Target, a SET domain-containing protein from Clupeocephala: MADGGCCSKESSRRKLRIIPQHDAEKYIQLQADKPGLREAFVNSHKGRGVFASKPFSKGDFIVEYRGKLLSQDSLSVIETYSETQAAYLFDFQWNGKMWCLDASLEDHSLGRLVNDEHKNPNCKMRTVQVDGIPHLCLFANRDIVPGEELAYDYGDSDWPWRKQV

Starting minibinder: MSEENAAFWVDENGRLVVREGATVDELVAEMKRRMPGPSKNSLYWKYRLRRAMREAGFSEEEIEEASERLLEHFQRRARRRLQ

Here is the predicted structure of the unmutated complex.
């Protein structure tokens, strides 16, 4: 008699596991942004930013930082970039080498528009490999509610070559 | 630390300027001081320094020495950051 009531609740949870890395791999392969984000103006200092339009849970895949992958052998091209272009570069290490994702070309993707937050970022950048190629993806560092601006830590980048007023 | 003592700086026009007489050691030390941890575009500044060294008349051997030392520095820091 009492046994029947307990079983029905637990058996319906089979689709609980969205594996964030697999979710990221899906959208990398689609070459498209995941739903649930919107671009908007923030202020004259930051320009544009990216905002959650749906909730995200800690650990969720959010968006790829999409761009052209530059290896150590092809990095010299960035030597001539303006500082505006350089704001869209992302250095990272993968397989013992340094790489750069060059998102300086406008391509309608949102990852390149996510702003910096040093103190309390809600996203974290991680490497996701697809078909032997490294991609950079933002994942929720905590629960995110709709309306929040997405931000991750660009690193120790209070460097004075872009001195504030 | 004042700009008079720096081995390089970025001027009001955004150009990276090498101090007259700066050595490779001083330039590498200055970059490491300004970029002590991982940052989004550290390699860009390495390449900007390479360009400035070339314009300042450093030999290709000196430029490559600085570049290799800075690449190693950034690689070590990047490993720690993305773990």
């Amino acid at each position: 008699m009492a046994d029947g009531g307990c079983c029905s609740k637990e058996s319906s949870r089979r689709k609980l596991r969205i594996i964030p890395q697999h979710d990221a791999e899906k959208y990398i392969q689609l070459q498209a942004d995941k739903p649930g984000l919107r671009e908007a103006f923030v202020n004259s200092h930051k320009g544009r930013g990216v905002f959650a339009s749906k909730p995200f849970s800690k650990g969720d895949f959010i968006v790829e930082y999409r761009g052209k992958l530059l290896s150590q052998d092809s990095l010299s091209v960035i030597e001539t970039y303006s500082e505006t272009q350089a704001a869209y570069l992302f250095d990272f290490q993968w397989n013992g080498k340094m790489w750069c994702l060059d998102a300086s070309l406008e391509d309608h993707s949102l990852g390149r528009l996510v702003n910096d937050e040093h103190k309390n970022p809600n996203c974290k950048m991680r490497t996701v490999q697809v078909d032997g190629i490294p991609h950079l993806c933002l994942f929720a560092n905590r629960d995110i509610v709709p309306g929040e601006e997405l931000a991750y830590d660009y690193g120790d980048s209070d460097w004075p070559w872009r001195k504030q007023v | 630390m004042s700009e008079e003592n720096a081995a390089f700086w970025v001027d009001e026009n955004g150009r990276l300027v090498v101090r007259e007489g700066a050595t490779v050691d001083e330039l590498v030390a200055e970059m490491k001081r300004r970029m002590p941890g991982p940052s989004k575009n550290s390699l860009y500044w390495k390449y900007r320094l390479r360009r400035a060294m070339r314009e300042a008349g450093f030999s290709e051997e000196e430029i490559e020495e600085a570049s290799e030392r800075l690449l190693e520095h950034f690689q070590r820091r990047a490993r720690r950051r993305l773990q």

All structures and effects described here are computed predictions, and no binding was measured.

## M35F/R79E

The binder's loop residue M35 rests against target W159 and W161, while R79, in helix 3, touches target Q93 and hydrogen-bonds to it through the backbone. Would an M35F/R79E mutant lose grip?

Prediction: No, its grip would tighten. F35 meets target S157 and W161, and E79 still touches Q93, without the hydrogen bond. An aromatic ring may suit W161, though either substitution could be responsible. This mutant becomes the parent sequence.

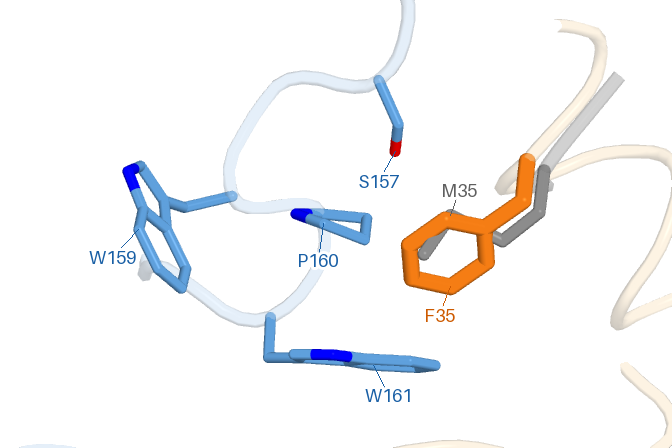
M35F near target S157, W159 and W161, with the old side chain gray, the new one orange and target residues blue. Dashes in these pictures mark polar contacts in a single prediction; the text goes by what most predictions agree on, which may be fewer bonds.

## V10F/L43R

Binder V10, on the first strand, touches target W161, and L43, in helix 2, lies against target D91 and M98. Does V10F/L43R hold on as well as the parent sequence?

Prediction: No, it holds on far less well, and no reliable binding arrangement emerges. Arginine may bury a charge in a largely nonpolar spot, or phenylalanine may crowd W161.

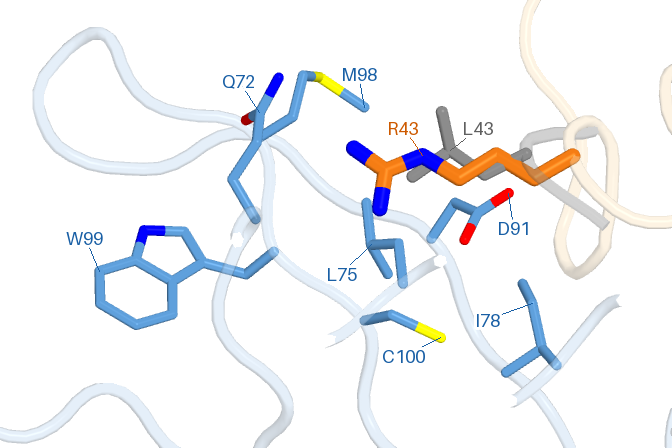
L43R among target L75, D91 and M98.

## Y47V/Q75N

In binder helix 2, Y47 covers target L75, S76, I78 and E79. In helix 3, Q75 contacts target Q93, G96 and M98. Is Y47V/Q75N bad news for binding?

Prediction: Yes, very bad news. The binder shifts, leaving V47 against target A86 and N75 against M98. Valine is probably too small to cover the target helix as tyrosine does.

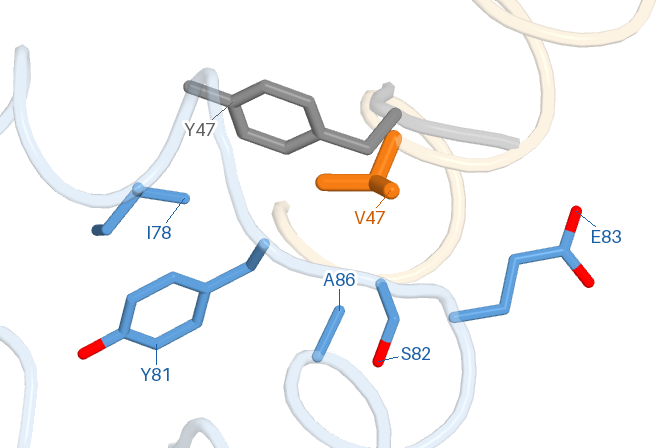
Y47V near target I78, Y81 and A86, with the old binder overlaid on the new pose.

## N41L/Y47R

The binder's loop residue N41 hydrogen-bonds to the backbone of target A86, and Y47 lies along the target helix. What happens to affinity with N41L/Y47R?

Prediction: Affinity falls sharply, and the binder cannot be placed with confidence. Leucine cannot make asparagine's side-chain hydrogen bond, and arginine lacks tyrosine's ring, so both may contribute.

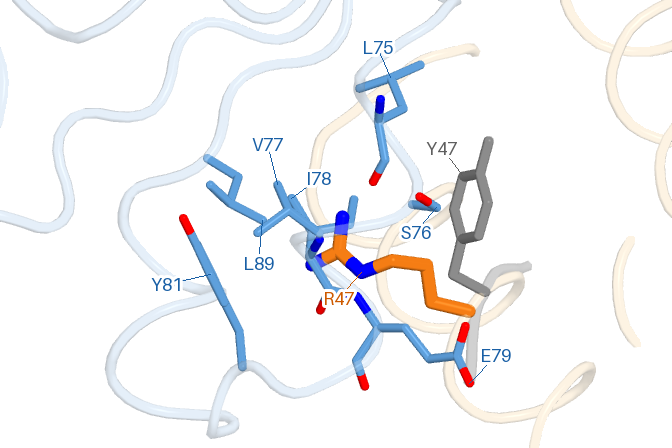
Y47R near target L75, I78 and E79, with the mutant overlaid on the earlier pose.

## S42P/Q75R

S42 begins binder helix 2 and hydrogen-bonds to target D91, while binder Q75 touches target Q93 and M98 and bonds to the G96 backbone. How does S42P/Q75R alter recognition?

Prediction: Recognition improves, despite the loss of those hydrogen bonds. P42 sits against D91, R75 keeps the M98 contact, and binder P36 and G37 now engage target D156. Proline often suits the start of a helix and may steady the preceding loop, although its effect cannot be separated from that of R75. Both substitutions join the parent sequence.

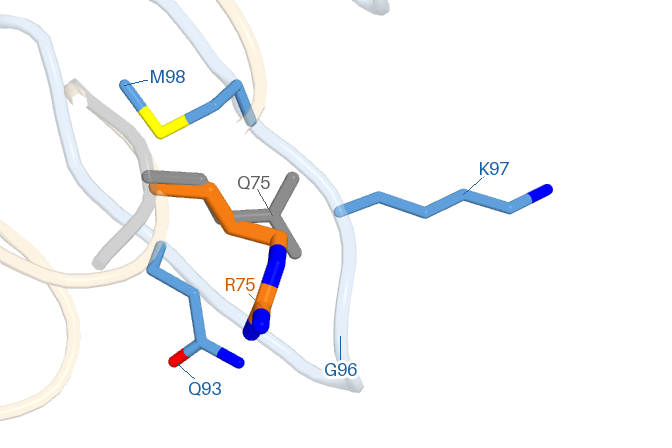
Q75R beside target Q93, G96 and M98.

## S39A/R48K

S39, in the binder loop, hydrogen-bonds to the backbone of target D156, while R48, in helix 2, only grazes target E79 and E83. Is S39A/R48K likely to harm binding?

Prediction: No, it is likely neutral. A39 brushes D156 and nearby target residues, and K48 remains marginal, suggesting that neither the serine hydroxyl nor the arginine is essential. The parent sequence is kept.

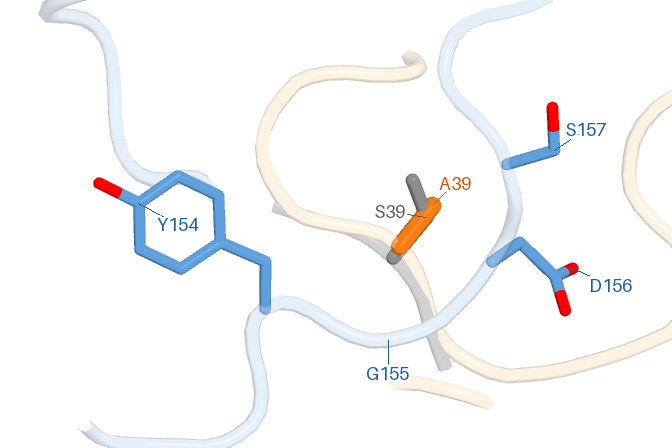
S39A beside target Y154, G155 and D156.

## K40R/R75T

The binder's loop residue K40 nestles among target Y65, L89, F90 and Y154, and binder R75 touches target M98. Would a K40R/R75T mutant lose grip?

Prediction: Yes, its grip would loosen greatly. R40 stays in the pocket and adds a hydrogen bond to target Y152, but the binder moves, bringing T75 to target W161. The bulkier arginine head may force this change, or threonine may be too short to hold M98.

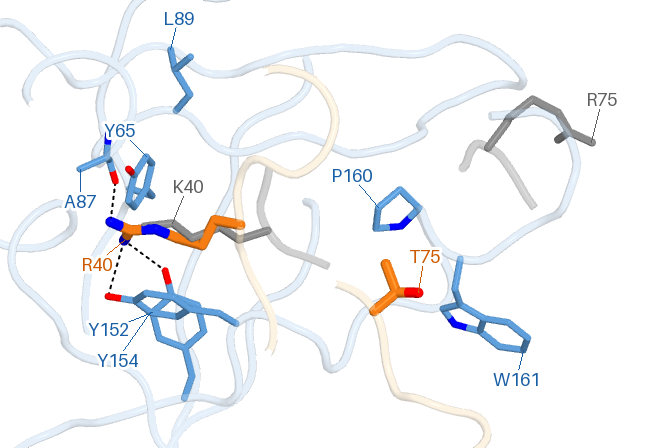
K40R and R75T with target Y65, Y152, Y154 and W161.

## W9Y/L82S

W9, on the binder's strand, makes no lasting target contact, whereas the terminal L82 leans on target F92 and M125. Does W9Y/L82S hold on as well as before?

Prediction: No, it holds on much less well. The binder is displaced, and S82 merely skims target H118. Losing a hydrophobic contact is a plausible cause, though W9Y could also disturb the binder's fold.

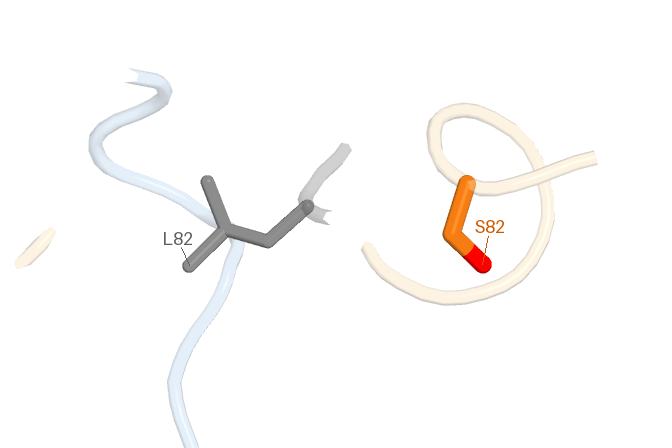
L82S, with the old binder overlaid on the new pose and no target residue close enough to draw.

## E12D/N41M

In the binder's loops, E12 grazes target V165, and N41 touches target L89 while bonding to the A86 backbone. May I ask whether E12D/N41M is bad news for binding?

Prediction: Yes, it is very bad news. The binder repositions, D12 has no stable contact, and M41 retains L89 but lacks the bond to A86. That bond may help align the loop.

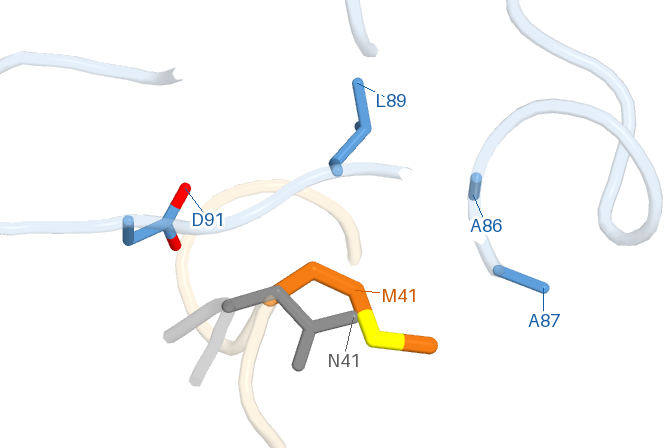
N41M near target A86, A87 and L89.

## F35R/P36R

In the parent sequence's loop, F35 now only brushes target D156, while P36 rests against it. What happens to affinity with F35R/P36R?

Prediction: Affinity falls steeply. R35 finds no steady partner, and although R36 reaches target H118 and D156, binder P38 loses its backbone bond to D156. Loop shape may matter more here than offering the aspartate a positive charge.

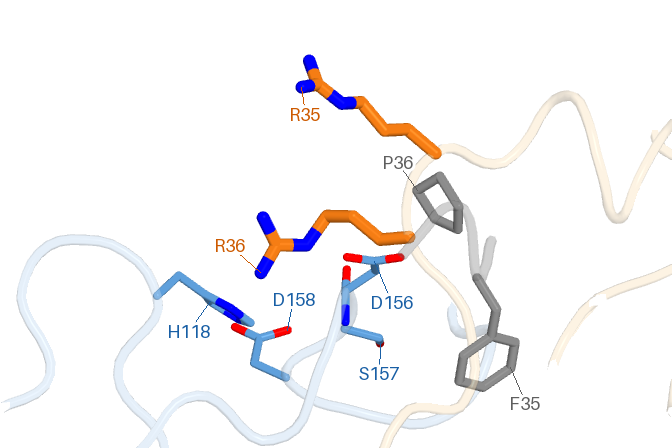
F35R and P36R near target H118 and D156, with the old binder overlaid on the new pose.

## F8I/R81K

F8, on the binder's strand, touches target W161. R81, in helix 3, contacts target F90 and hydrogen-bonds to the backbones of D153 and Y154. How does F8I/R81K alter recognition?

Prediction: Recognition worsens greatly. K81 forms a salt bridge with D153, but the binder shifts and I8 loses touch with the target. Lysine probably cannot reproduce arginine's spread of hydrogen bonds, and the lost ring may also matter.

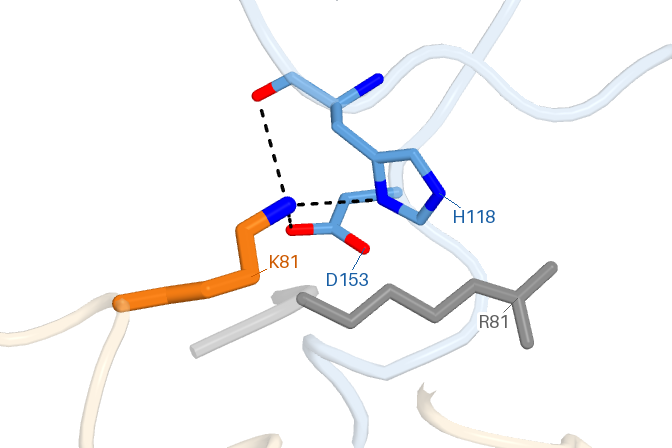
R81K near target H118 and D153, with the old binder overlaid on the new pose.

## N13D/N41L

The binder's loop residue N13 has no regular target partner, while N41 contacts target A86 and L89. Is N13D/N41L likely to harm binding?

Prediction: Yes, it is likely harmful. D13 remains unengaged, and L41 meets target W161, which binder V10 no longer touches. The missing hydrogen bond to A86 is again a plausible reason.

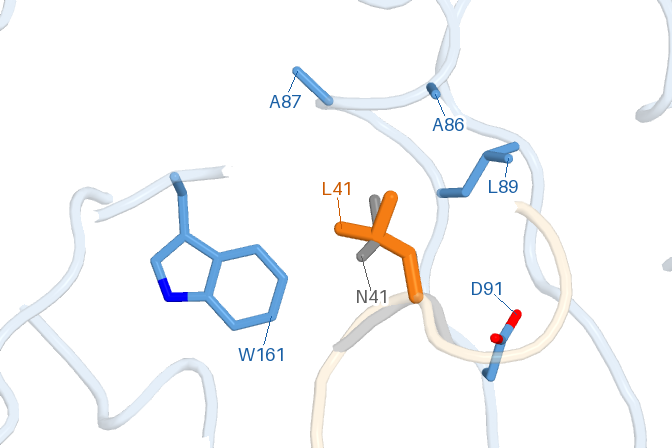
N41L near target A86, L89 and W161.

## P36G/N41S

Binder P36 lies against target D156, and N41 ties the same loop to target A86. Would a P36G/N41S mutant lose grip?

Prediction: Yes, its grip would be far looser. In a shifted complex, G36 makes no lasting contact, and S41 bonds to target D91 instead of A86. Glycine may leave the loop too flexible, and serine may anchor it differently.

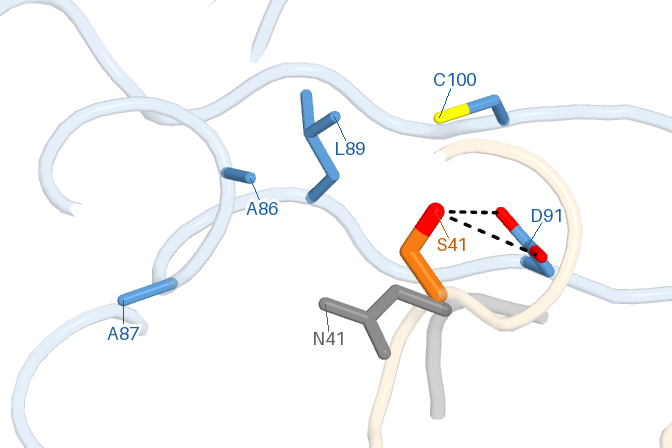
N41S near target A86, L89 and D91.

## P36Y/S39H

The binder's loop residues P36 and S39 both engage target D156. Does P36Y/S39H hold on as well as the parent sequence?

Prediction: No, its hold is far weaker. The binder settles differently, with Y36 against target W159, P160 and W161, and H39 against A87. The larger rings may not fit the loop's close approach to D156.

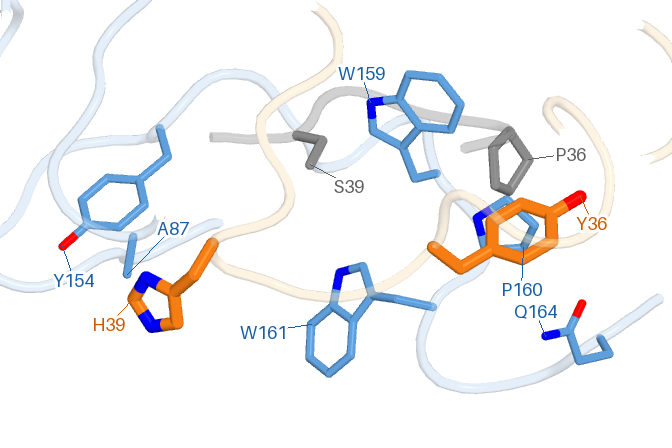
P36Y and S39H near target A87, W159 and W161, with the old binder overlaid on the new pose.

## G37Y/R51D

The backbone of G37, in the binder loop, bonds to target D156, and R51, in helix 2, touches target E79. Is G37Y/R51D bad news for binding?

Prediction: Yes, very much so. The binder moves, Y37 meets target H118, and D51 sits near the similarly negative E79. Both charge repulsion and the loss of glycine's backbone freedom could contribute.

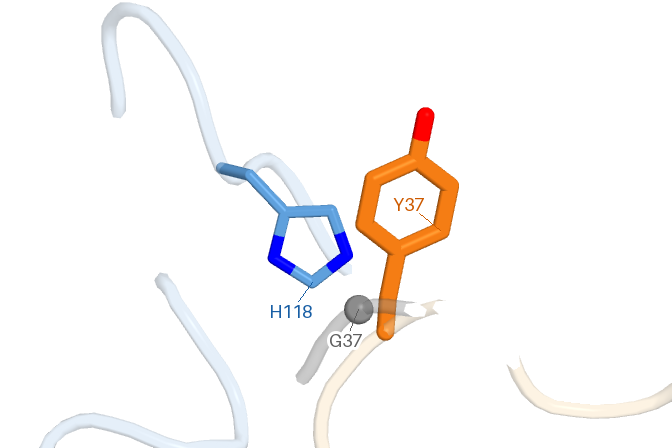
G37Y near target H118, with the old binder overlaid on the new pose.

## K40Y/R75Y

Binder K40 fills the target's aromatic pocket and bonds to the backbone of target A87, while R75 rests on target M98. What happens to affinity with K40Y/R75Y?

Prediction: Affinity drops a long way, and no dependable complex is found. With no contacts to explain this, one possibility is that a rigid ring cannot follow lysine's path into the pocket.

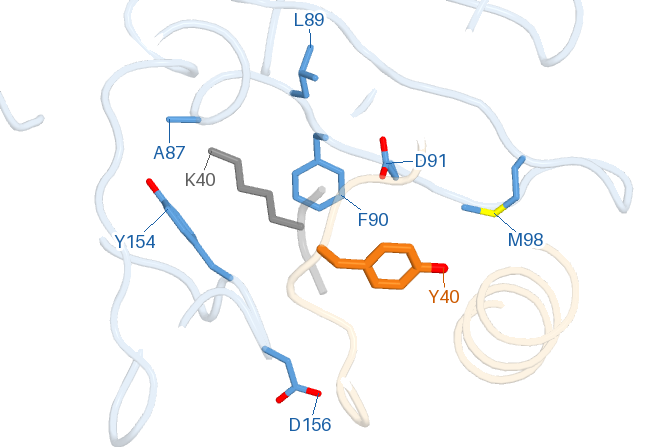
K40Y near target L89, F90 and Y154, with the mutant overlaid on the earlier pose.

## What does this target want from a binder?

The best design carries M35F/S42P/Q75R/R79E and is predicted to bind far better than the start: MSEENAAFWVDENGRLVVREGATVDELVAEMKRRFPGPSKNPLYWKYRLRRAMREAGFSEEEIEEASERLLEHFRRRAERRLQ

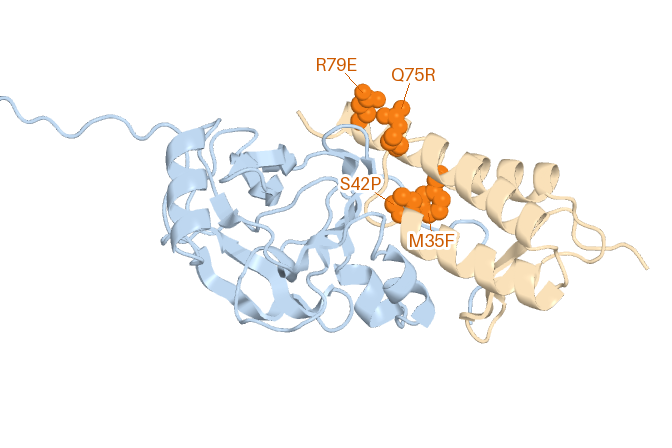
The final complex, with the target pale blue, the binder pale orange and the changed side chains as orange spheres.

The predictions favor a binder loop that places a slender lysine at position 40 among the target's aromatic rings, with asparagine at 41 bonding to target A86. They also favor keeping binder P36 and G37 beside target D156, with proline at 42 opening helix 2.

Around that loop, the modelled interface relies on aromatic and hydrophobic side chains: binder L43, Y44 and Y47 along the target's helical surface, F8 and V10 against target W161, and L82 against target F92 and M125. Binder R81 adds hydrogen bonds to the target backbone.

Because the substitutions came in pairs, these individual preferences remain inferences. Binder positions 39 and 48 appear to tolerate modest changes. The predictions argue against bulky residues at 36, 37 and 39, replacing K40 or N41, shrinking or charging the hydrophobic contacts, and placing an acidic side chain next to target E79.